# Side-chain requirements of a minibinder against a Bradyrhizobium protein

The surface covered by the binder consists mostly of loops, with contributions from strands and a helix, and it presents lysines, histidines, hydroxyl groups and hydrophobic side chains. It belongs to a dinitrogenase iron-molybdenum cofactor biosynthesis domain-containing protein from Bradyrhizobium.

Target sequence: MKIDSTTFGTITIDGKTYEHDVVVRLSGEIVKRKKKLSKKLHGTSHVLSEDEARFLFERGCDQVVIGSGQMGNVHLSPEAEAYFERKGCEVLLKPTPEAIQMFNRSRARRIGLFHVTC

The 84-residue minibinder meets this surface with its second and third helices and the acidic loop between them.

Starting binder sequence: QLERRLRRMAREASRAAREARRLRGEERLLVYDNFFDLFDDDDEEEDEVGRLYRSFRRRFVAAQRRSPEAGFEAFERFARRVSQ

Structure prediction before any mutation:
Amino acid sequence: MKIDSTTFGTITIDGKTYEHDVVVRLSGEIVKRKKKLSKKLHGTSHVLSEDEARFLFERGCDQVVIGSGQMGNVHLSPEAEAYFERKGCEVLLKPTPEAIQMFNRSRARRIGLFHVTC
Amino acid sequence: QLERRLRRMAREASRAAREARRLRGEERLLVYDNFFDLFDDDDEEEDEVGRLYRSFRRRFVAAQRRSPEAGFEAFERFARRVSQ
Repeated sequence: MKIDSTTFGTITIDGKTYEHDVVVRLSGEIVKRKKKLSKKLHGTSHVLSEDEARFLFERGCDQVVIGSGQMGNVHLSPEAEAYFERKGCEVLLKPTPEAIQMFNRSRARRIGLFHVTC
Repeated sequence: QLERRLRRMAREASRAAREARRLRGEERLLVYDNFFDLFDDDDEEEDEVGRLYRSFRRRFVAAQRRSPEAGFEAFERFARRVSQ
């Protein structure tokens, strides 16, 4: 599977364009991001919560690639960062245009979270 | 209820439009992104309010890509329309 491109508000994966934030699972399945898991704890989805990190993580994951938005507005809470560290899962956090290239080039068992607006 | 959801969306859109008018550049985009954060839920509704929101978001995203001025105009138009 390949992440084809991103524009403000969109991401295109295997020729299909999504107009919302997405999660790319280890299997390659594309699901909608669960923003409420972060909004409940932090009042915004621009700070990734531990609960959202637990939702993202899958057994066997070596790497989580996070597209932080076109302007890099998304960051991990300390609790989310600690969670991935405890799981032995490397976090790669970059603005979404750069993050999709990292995701495509990676040979690791990785998941993706891509914020498509700011 | 649909009416309650629409009134809330109208209030928040009006607030965001007023704030965006006083801003430029990245600060203005953050106002929009905060508005989308309020209404981009995991459980997208298949009712009239949900369809209205998704249609607006699509139009706003397209306008913003053309220019910041087009994006602002699209947002203000939406705020005015839902407040009526």

Nothing here is measured in the laboratory: every structure and every effect is a computational prediction. Each mutant is made from, and compared with, the parent sequence, meaning the best design at that point.

## 1. Valine 61 to isoleucine and arginine 65 to methionine

With these substitutions in the binder's third helix, predicted binding is about level with the parent sequence, which is retained. Val61 rests against target Phe8 and Gly9, whereas Ile61 keeps only Gly9. Met65 largely gives up the contact that Arg65 makes with target Thr7.

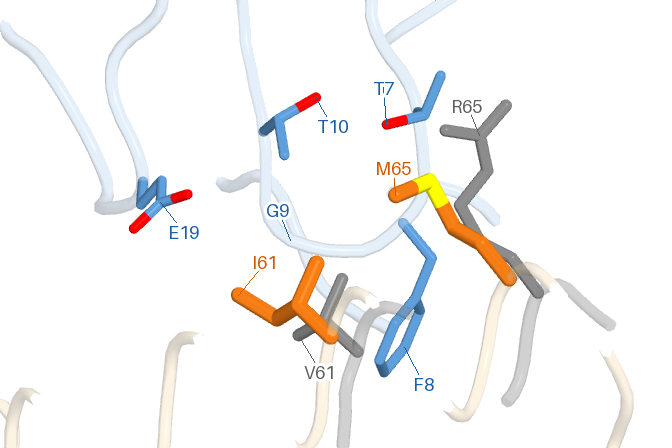
Valine 61 to isoleucine and arginine 65 to methionine near target Thr7, Phe8 and Gly9, with old side chains gray, new ones orange and target residues blue. Each close-up shows one of several predicted models, with close polar atoms joined by dashes; the discussion ignores those that don't recur across predictions.

## 2. Aspartate 33 to tyrosine

The prediction for this second-helix substitution is impaired binding, and it is discarded. Binder Asp33 hydrogen-bonds to target His46, His115, Thr117 and the Cys118 backbone. Tyr33 instead lies against target Phe8, Met71 and Cys118, and this nonpolar contact apparently cannot replace the polar network of a compact carboxylate.

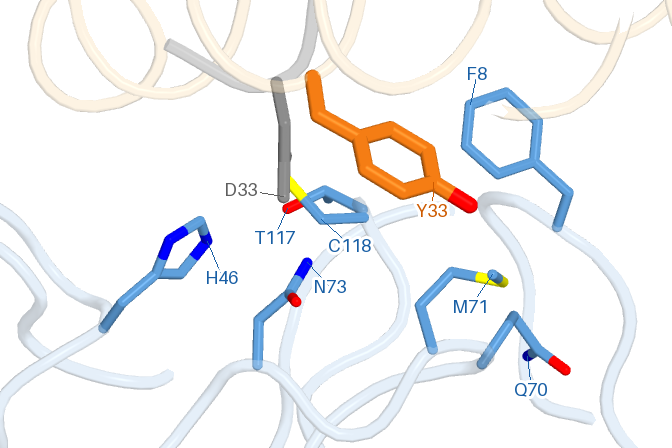
Aspartate 33 to tyrosine among target Phe8, His46, Met71, Thr117 and Cys118.

## 3. Aspartate 37 to valine and aspartate 41 to glutamate

This mutant is modelled as a far worse binder than the parent sequence and is dropped. No reliable complex is predicted, so only the old contacts can be read: binder Asp37 hydrogen-bonds to target Ser45, and the backbones of Asp37 and Asp41 bond to target Lys39 and Lys32, respectively. Valine's nonpolar side chain is a plausible cause, but the substitutions are not separated.

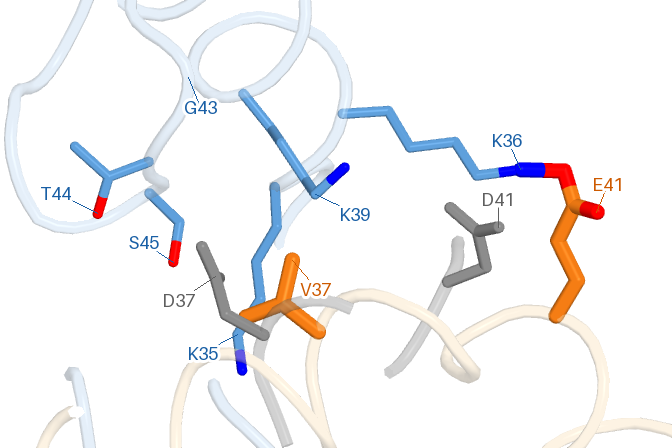
Aspartate 37 to valine and aspartate 41 to glutamate near target Lys35, Lys36, Lys39 and Ser45.

## 4. Arginine 58 to glutamate

This charge reversal leaves the predicted stability of the complex essentially unchanged and is not adopted. Binder Arg58 forms a salt bridge with target Glu19, which Glu58 scarcely reaches. The ion pair seems to contribute little, as is common when water competes for both charges.

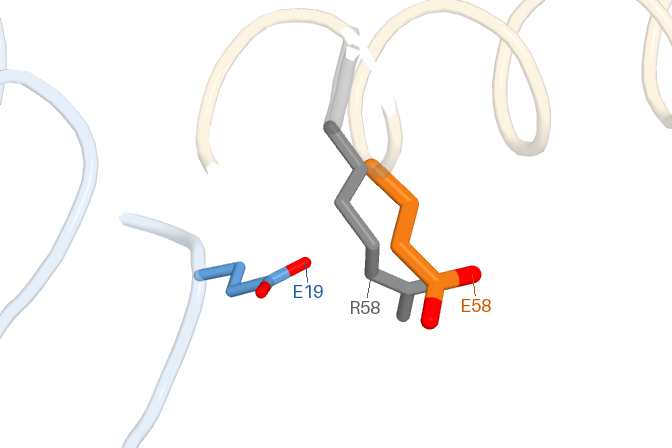
Arginine 58 to glutamate opposite target Glu19.

## 5. Leucine 30 to phenylalanine

Introduced into the second helix, this substitution is a predicted improvement for binding and enters the parent sequence. Leu30 only grazes target Met71, Asn73 and Cys118, whereas Phe30 sits against each. The larger, flat ring probably fills space that leucine leaves open.

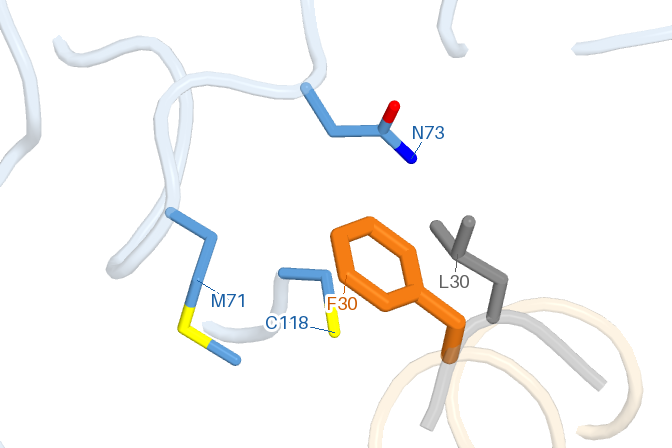
Leucine 30 to phenylalanine beside target Met71, Asn73 and Cys118.

## 6. Arginine 57 to lysine and valine 61 to isoleucine

With this pair on the binder, predicted binding rises, and both are carried forward. Lys57 loses the hydrogen bond from Arg57 to the backbone of target Glu19, while Ile61 keeps target Gly9 and extends to Glu19. The extra carbon may improve the fit, but Ile61 also appears in the neutral mutant 1, and neither substitution can be credited alone.

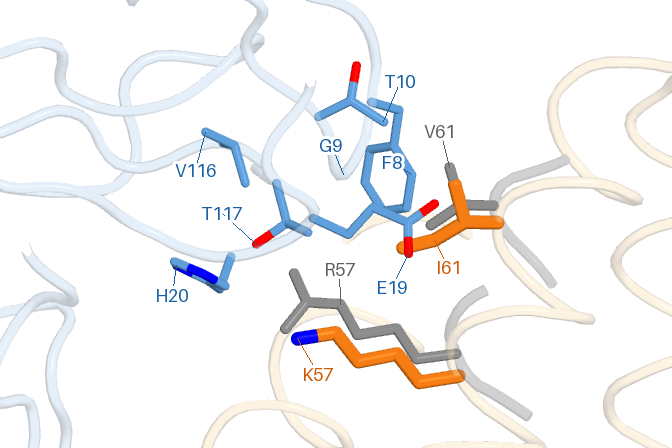
Arginine 57 to lysine and valine 61 to isoleucine near target Phe8, Gly9 and Glu19.

## 7. Leucine 38 to aspartate

The calculation for this substitution returns roughly unaltered binding, so the parent sequence stands. Binder Leu38 hardly meets target Lys39, while Asp38 hydrogen-bonds to it through the binder's main chain. That bond needs no particular side chain, and the added charge brings no evident benefit.

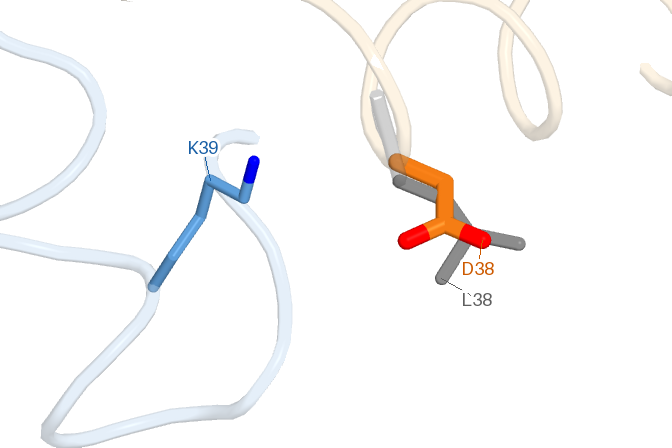
Leucine 38 to aspartate beside target Lys39.

## 8. Phenylalanine 30 to leucine and aspartate 41 to glutamine

In the prediction, this mutant looks like a worse binder than the parent sequence and is set aside. Leu30 retains target Cys118 but loses Met71 and Asn73, while the backbone of Gln41 gains a hydrogen bond to target Lys32. Mutant 5 points to the missing ring as the likely cause, although removing a loop charge may contribute.

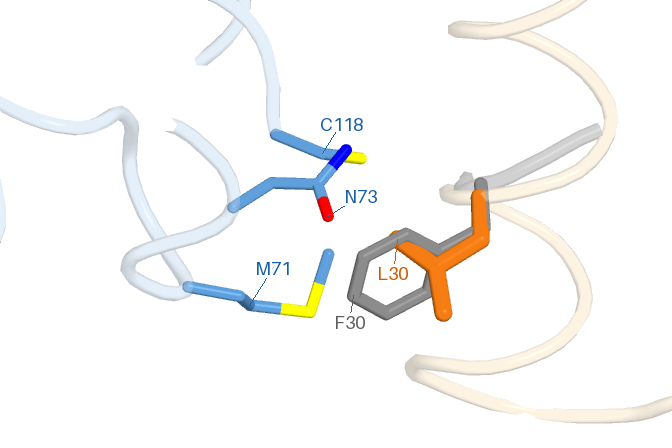
Phenylalanine 30 to leucine beside target Met71, Asn73 and Cys118.

## 9. Aspartate 37 to serine and leucine 38 to tyrosine

Together these substitutions greatly destabilize the modelled complex and are rejected. Binder Asp37 hydrogen-bonds to target Thr44, Ser45 and, through its backbone, Lys39; Ser37 merely brushes target His46. Tyr38 finds no consistent partner. Serine is probably too short to stand in for the carboxylate, though a cost from tyrosine cannot be excluded.

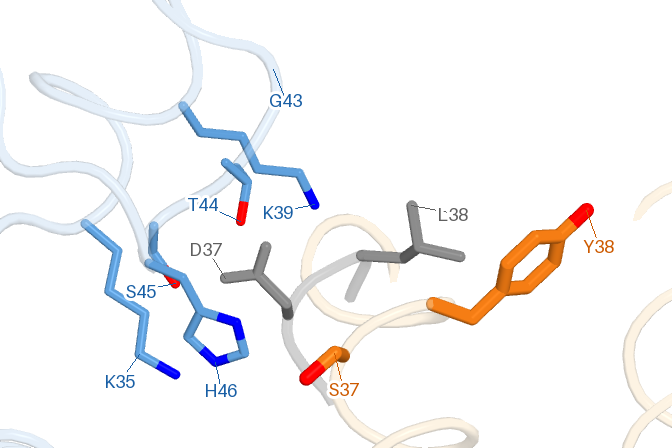
Aspartate 37 to serine and leucine 38 to tyrosine near target Lys39, Thr44, Ser45 and His46.

## 10. Glutamate 26 to methionine and phenylalanine 60 to tyrosine

In this binder, the pair is a predicted setback for binding and is not kept. Met26 contacts target Met71 as Glu26 does, and Tyr60 engages target Phe8 more fully than Phe60. However, binder Asp33 loses its hydrogen bond to the target Cys118 backbone and its close fit against Thr117, which may outweigh the gain.

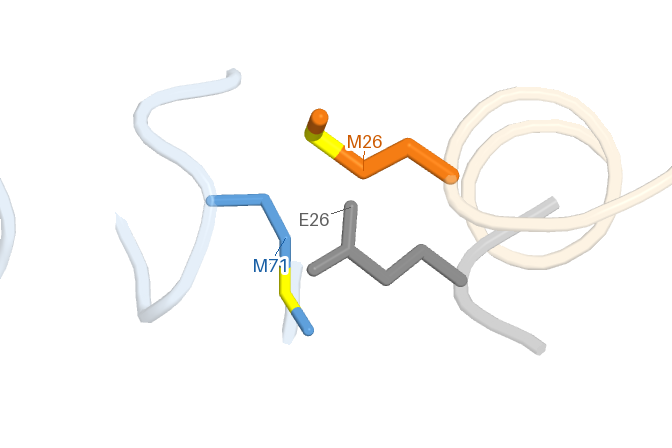
Glutamate 26 to methionine beside target Met71.

## 11. Phenylalanine 60 to leucine and arginine 65 to glutamine

With these third-helix substitutions, computed binding goes up, and the mutant becomes the parent sequence. Both old side chains make only marginal contact. Gln65 now hydrogen-bonds to target Thr7, and although Leu60 has no lasting target contact, binder Phe36 settles against target Phe8 and Thr117. Either the new bond or this repacking could explain the gain.

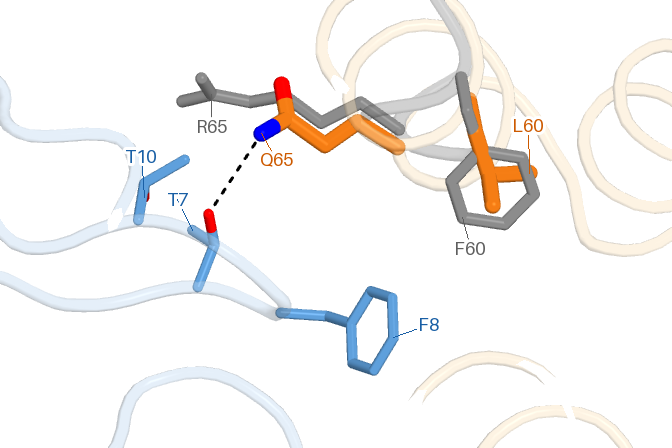
Phenylalanine 60 to leucine and arginine 65 to glutamine near target Thr7, Phe8 and Thr10.

## 12. Glutamate 44 to glutamine and glutamine 65 to tyrosine

Modelling this pair gives little change in binding, and neither is adopted. Gln44 forfeits the salt bridge between binder Glu44 and target Lys32, and Tyr65 replaces the hydrogen bond to target Thr7 with packing. Neither polar contact appears indispensable, although opposing effects could cancel.

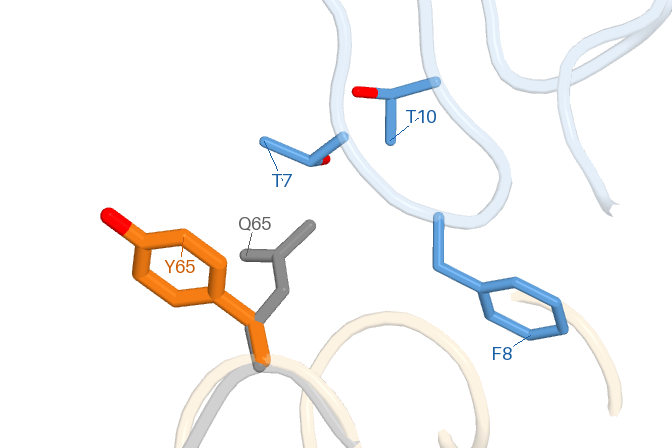
Glutamine 65 to tyrosine near target Thr7, Phe8 and Thr10.

## 13. Phenylalanine 36 to tyrosine and leucine 38 to isoleucine

This mutant is expected to bind far worse than the parent sequence and is discarded. Tyr36 keeps target Thr117 but loses Phe8, while Ile38, like leucine, only skims target Lys39. Loop contacts also shift, with binder Asp42 releasing target Lys34 and the Lys35 backbone. A hydroxyl may be costly to bury, and a β-branched residue may strain the helix, but the contacts do not distinguish these explanations.

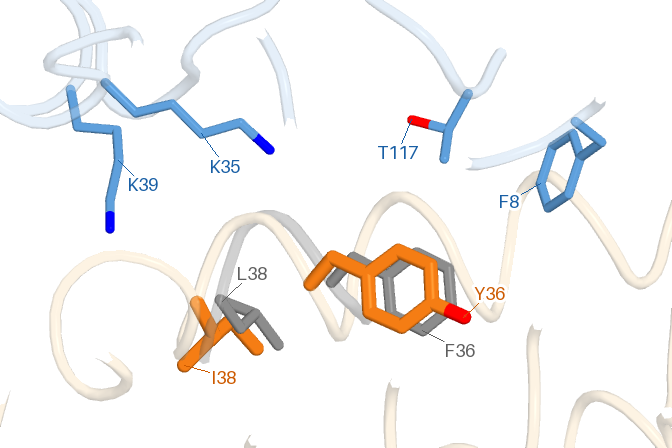
Phenylalanine 36 to tyrosine and leucine 38 to isoleucine near target Phe8, Lys35, Lys39 and Thr117.

## 14. Aspartate 37 to asparagine and lysine 57 to arginine

These substitutions are predicted to destabilize the complex, and the parent sequence is retained. Asn37 preserves the bonds to target Lys39 and Ser45 but loses the Thr44 hydrogen bond and the His46 contact. Arg57, like lysine, hardly engages target Glu19. A neutral amide may be an incomplete substitute for aspartate, although the mutant also reverses part of mutant 6.

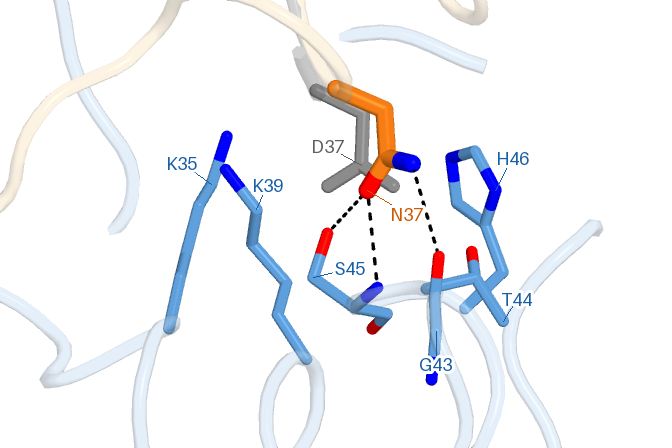
Aspartate 37 to asparagine near target Lys39, Thr44, Ser45 and His46.

## 15. Aspartate 33 to tyrosine and aspartate 42 to serine

Introduced together, these substitutions are a large setback for predicted binding and are dropped. The binder docks differently, with Tyr33 against target Phe8 and Met71 and the aspartate's hydrogen bonds gone. Binder Asp42 lies along target Lys34 to Lys36 and bonds to the backbone there, whereas Ser42 holds no stable contact. The loss exceeds that of mutant 2, suggesting a role for Asp42, although the parent sequences differ.

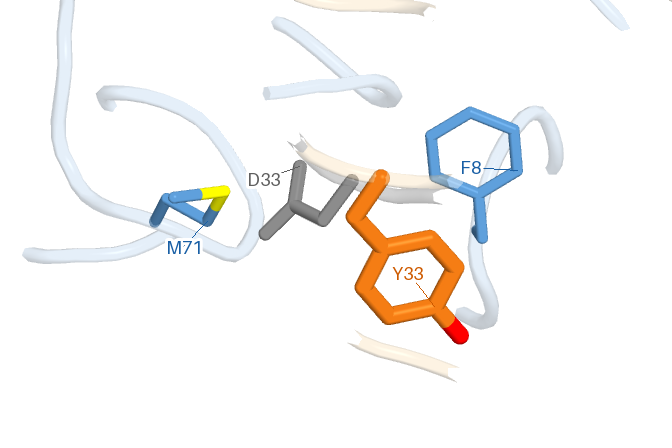
Aspartate 33 to tyrosine near target Phe8 and Met71, with the old binder superimposed on the new pose.

## 16. Aspartate 33 to proline and isoleucine 61 to methionine

With this pair on the binder, predicted binding falls far below that of the parent sequence, and neither is kept. The mutant cannot be placed reliably on the target. Proline removes the carboxylate that engages target His46, His115 and Thr117 and probably distorts the second helix. The effect of replacing Ile61, which contacts target Gly9, is unresolved.

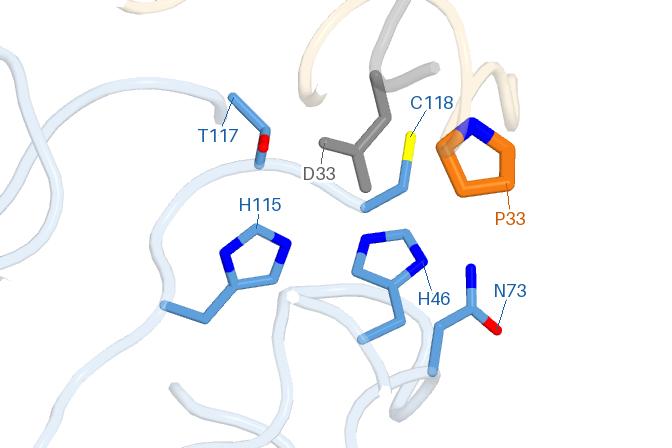
Aspartate 33 to proline among target His46, His115, Thr117 and Cys118.

## The resulting design and the target's preferences

The best design is mutant 11, which differs from the start by Phe30, Lys57, Leu60, Ile61 and Gln65. It is predicted to bind far better than the starting design, with a confidently modelled interface.

Final binder sequence: QLERRLRRMAREASRAAREARRLRGEERLFVYDNFFDLFDDDDEEEDEVGRLYRSFKRRLIAAQQRSPEAGFEAFERFARRVSQ

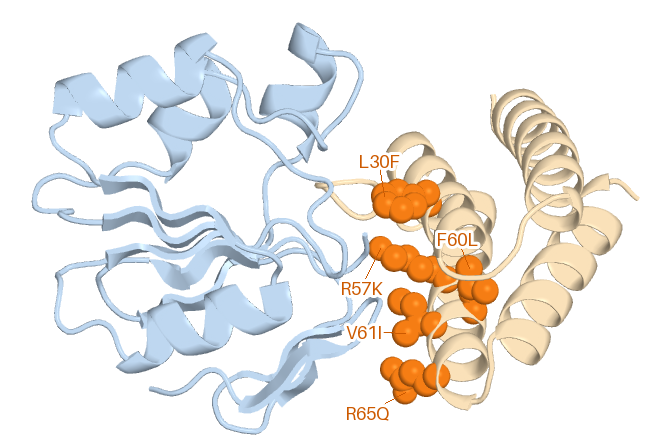
The final complex, with the target pale blue, the binder pale orange and side chains that differ from the start as orange spheres.

The predictions favor short carboxylates on the binder's second helix: Asp33 for target His46, His115, Thr117 and Cys118, and probably Asp37 for target Thr44 and Ser45. Beside them, they favor nonpolar rings, with Phe30 against target Met71, Asn73 and Cys118 and, less certainly, Phe36 against target Phe8 and Thr117. The binder's acidic loop complements the target's lysines, and Asp42 appears more important there than Glu44.

The third helix is more tolerant. Lys57 with Ile61, and Leu60 with Gln65, are favored as pairs, while the salt bridge from binder Arg58 seems dispensable. The predictions argue against tyrosine or proline at binder position 33 and, on the evidence of paired substitutions only, against uncharged residues at position 37 or tyrosine at 36 combined with isoleucine at 38. They favor added packing where it leaves the aspartates' hydrogen bonds intact.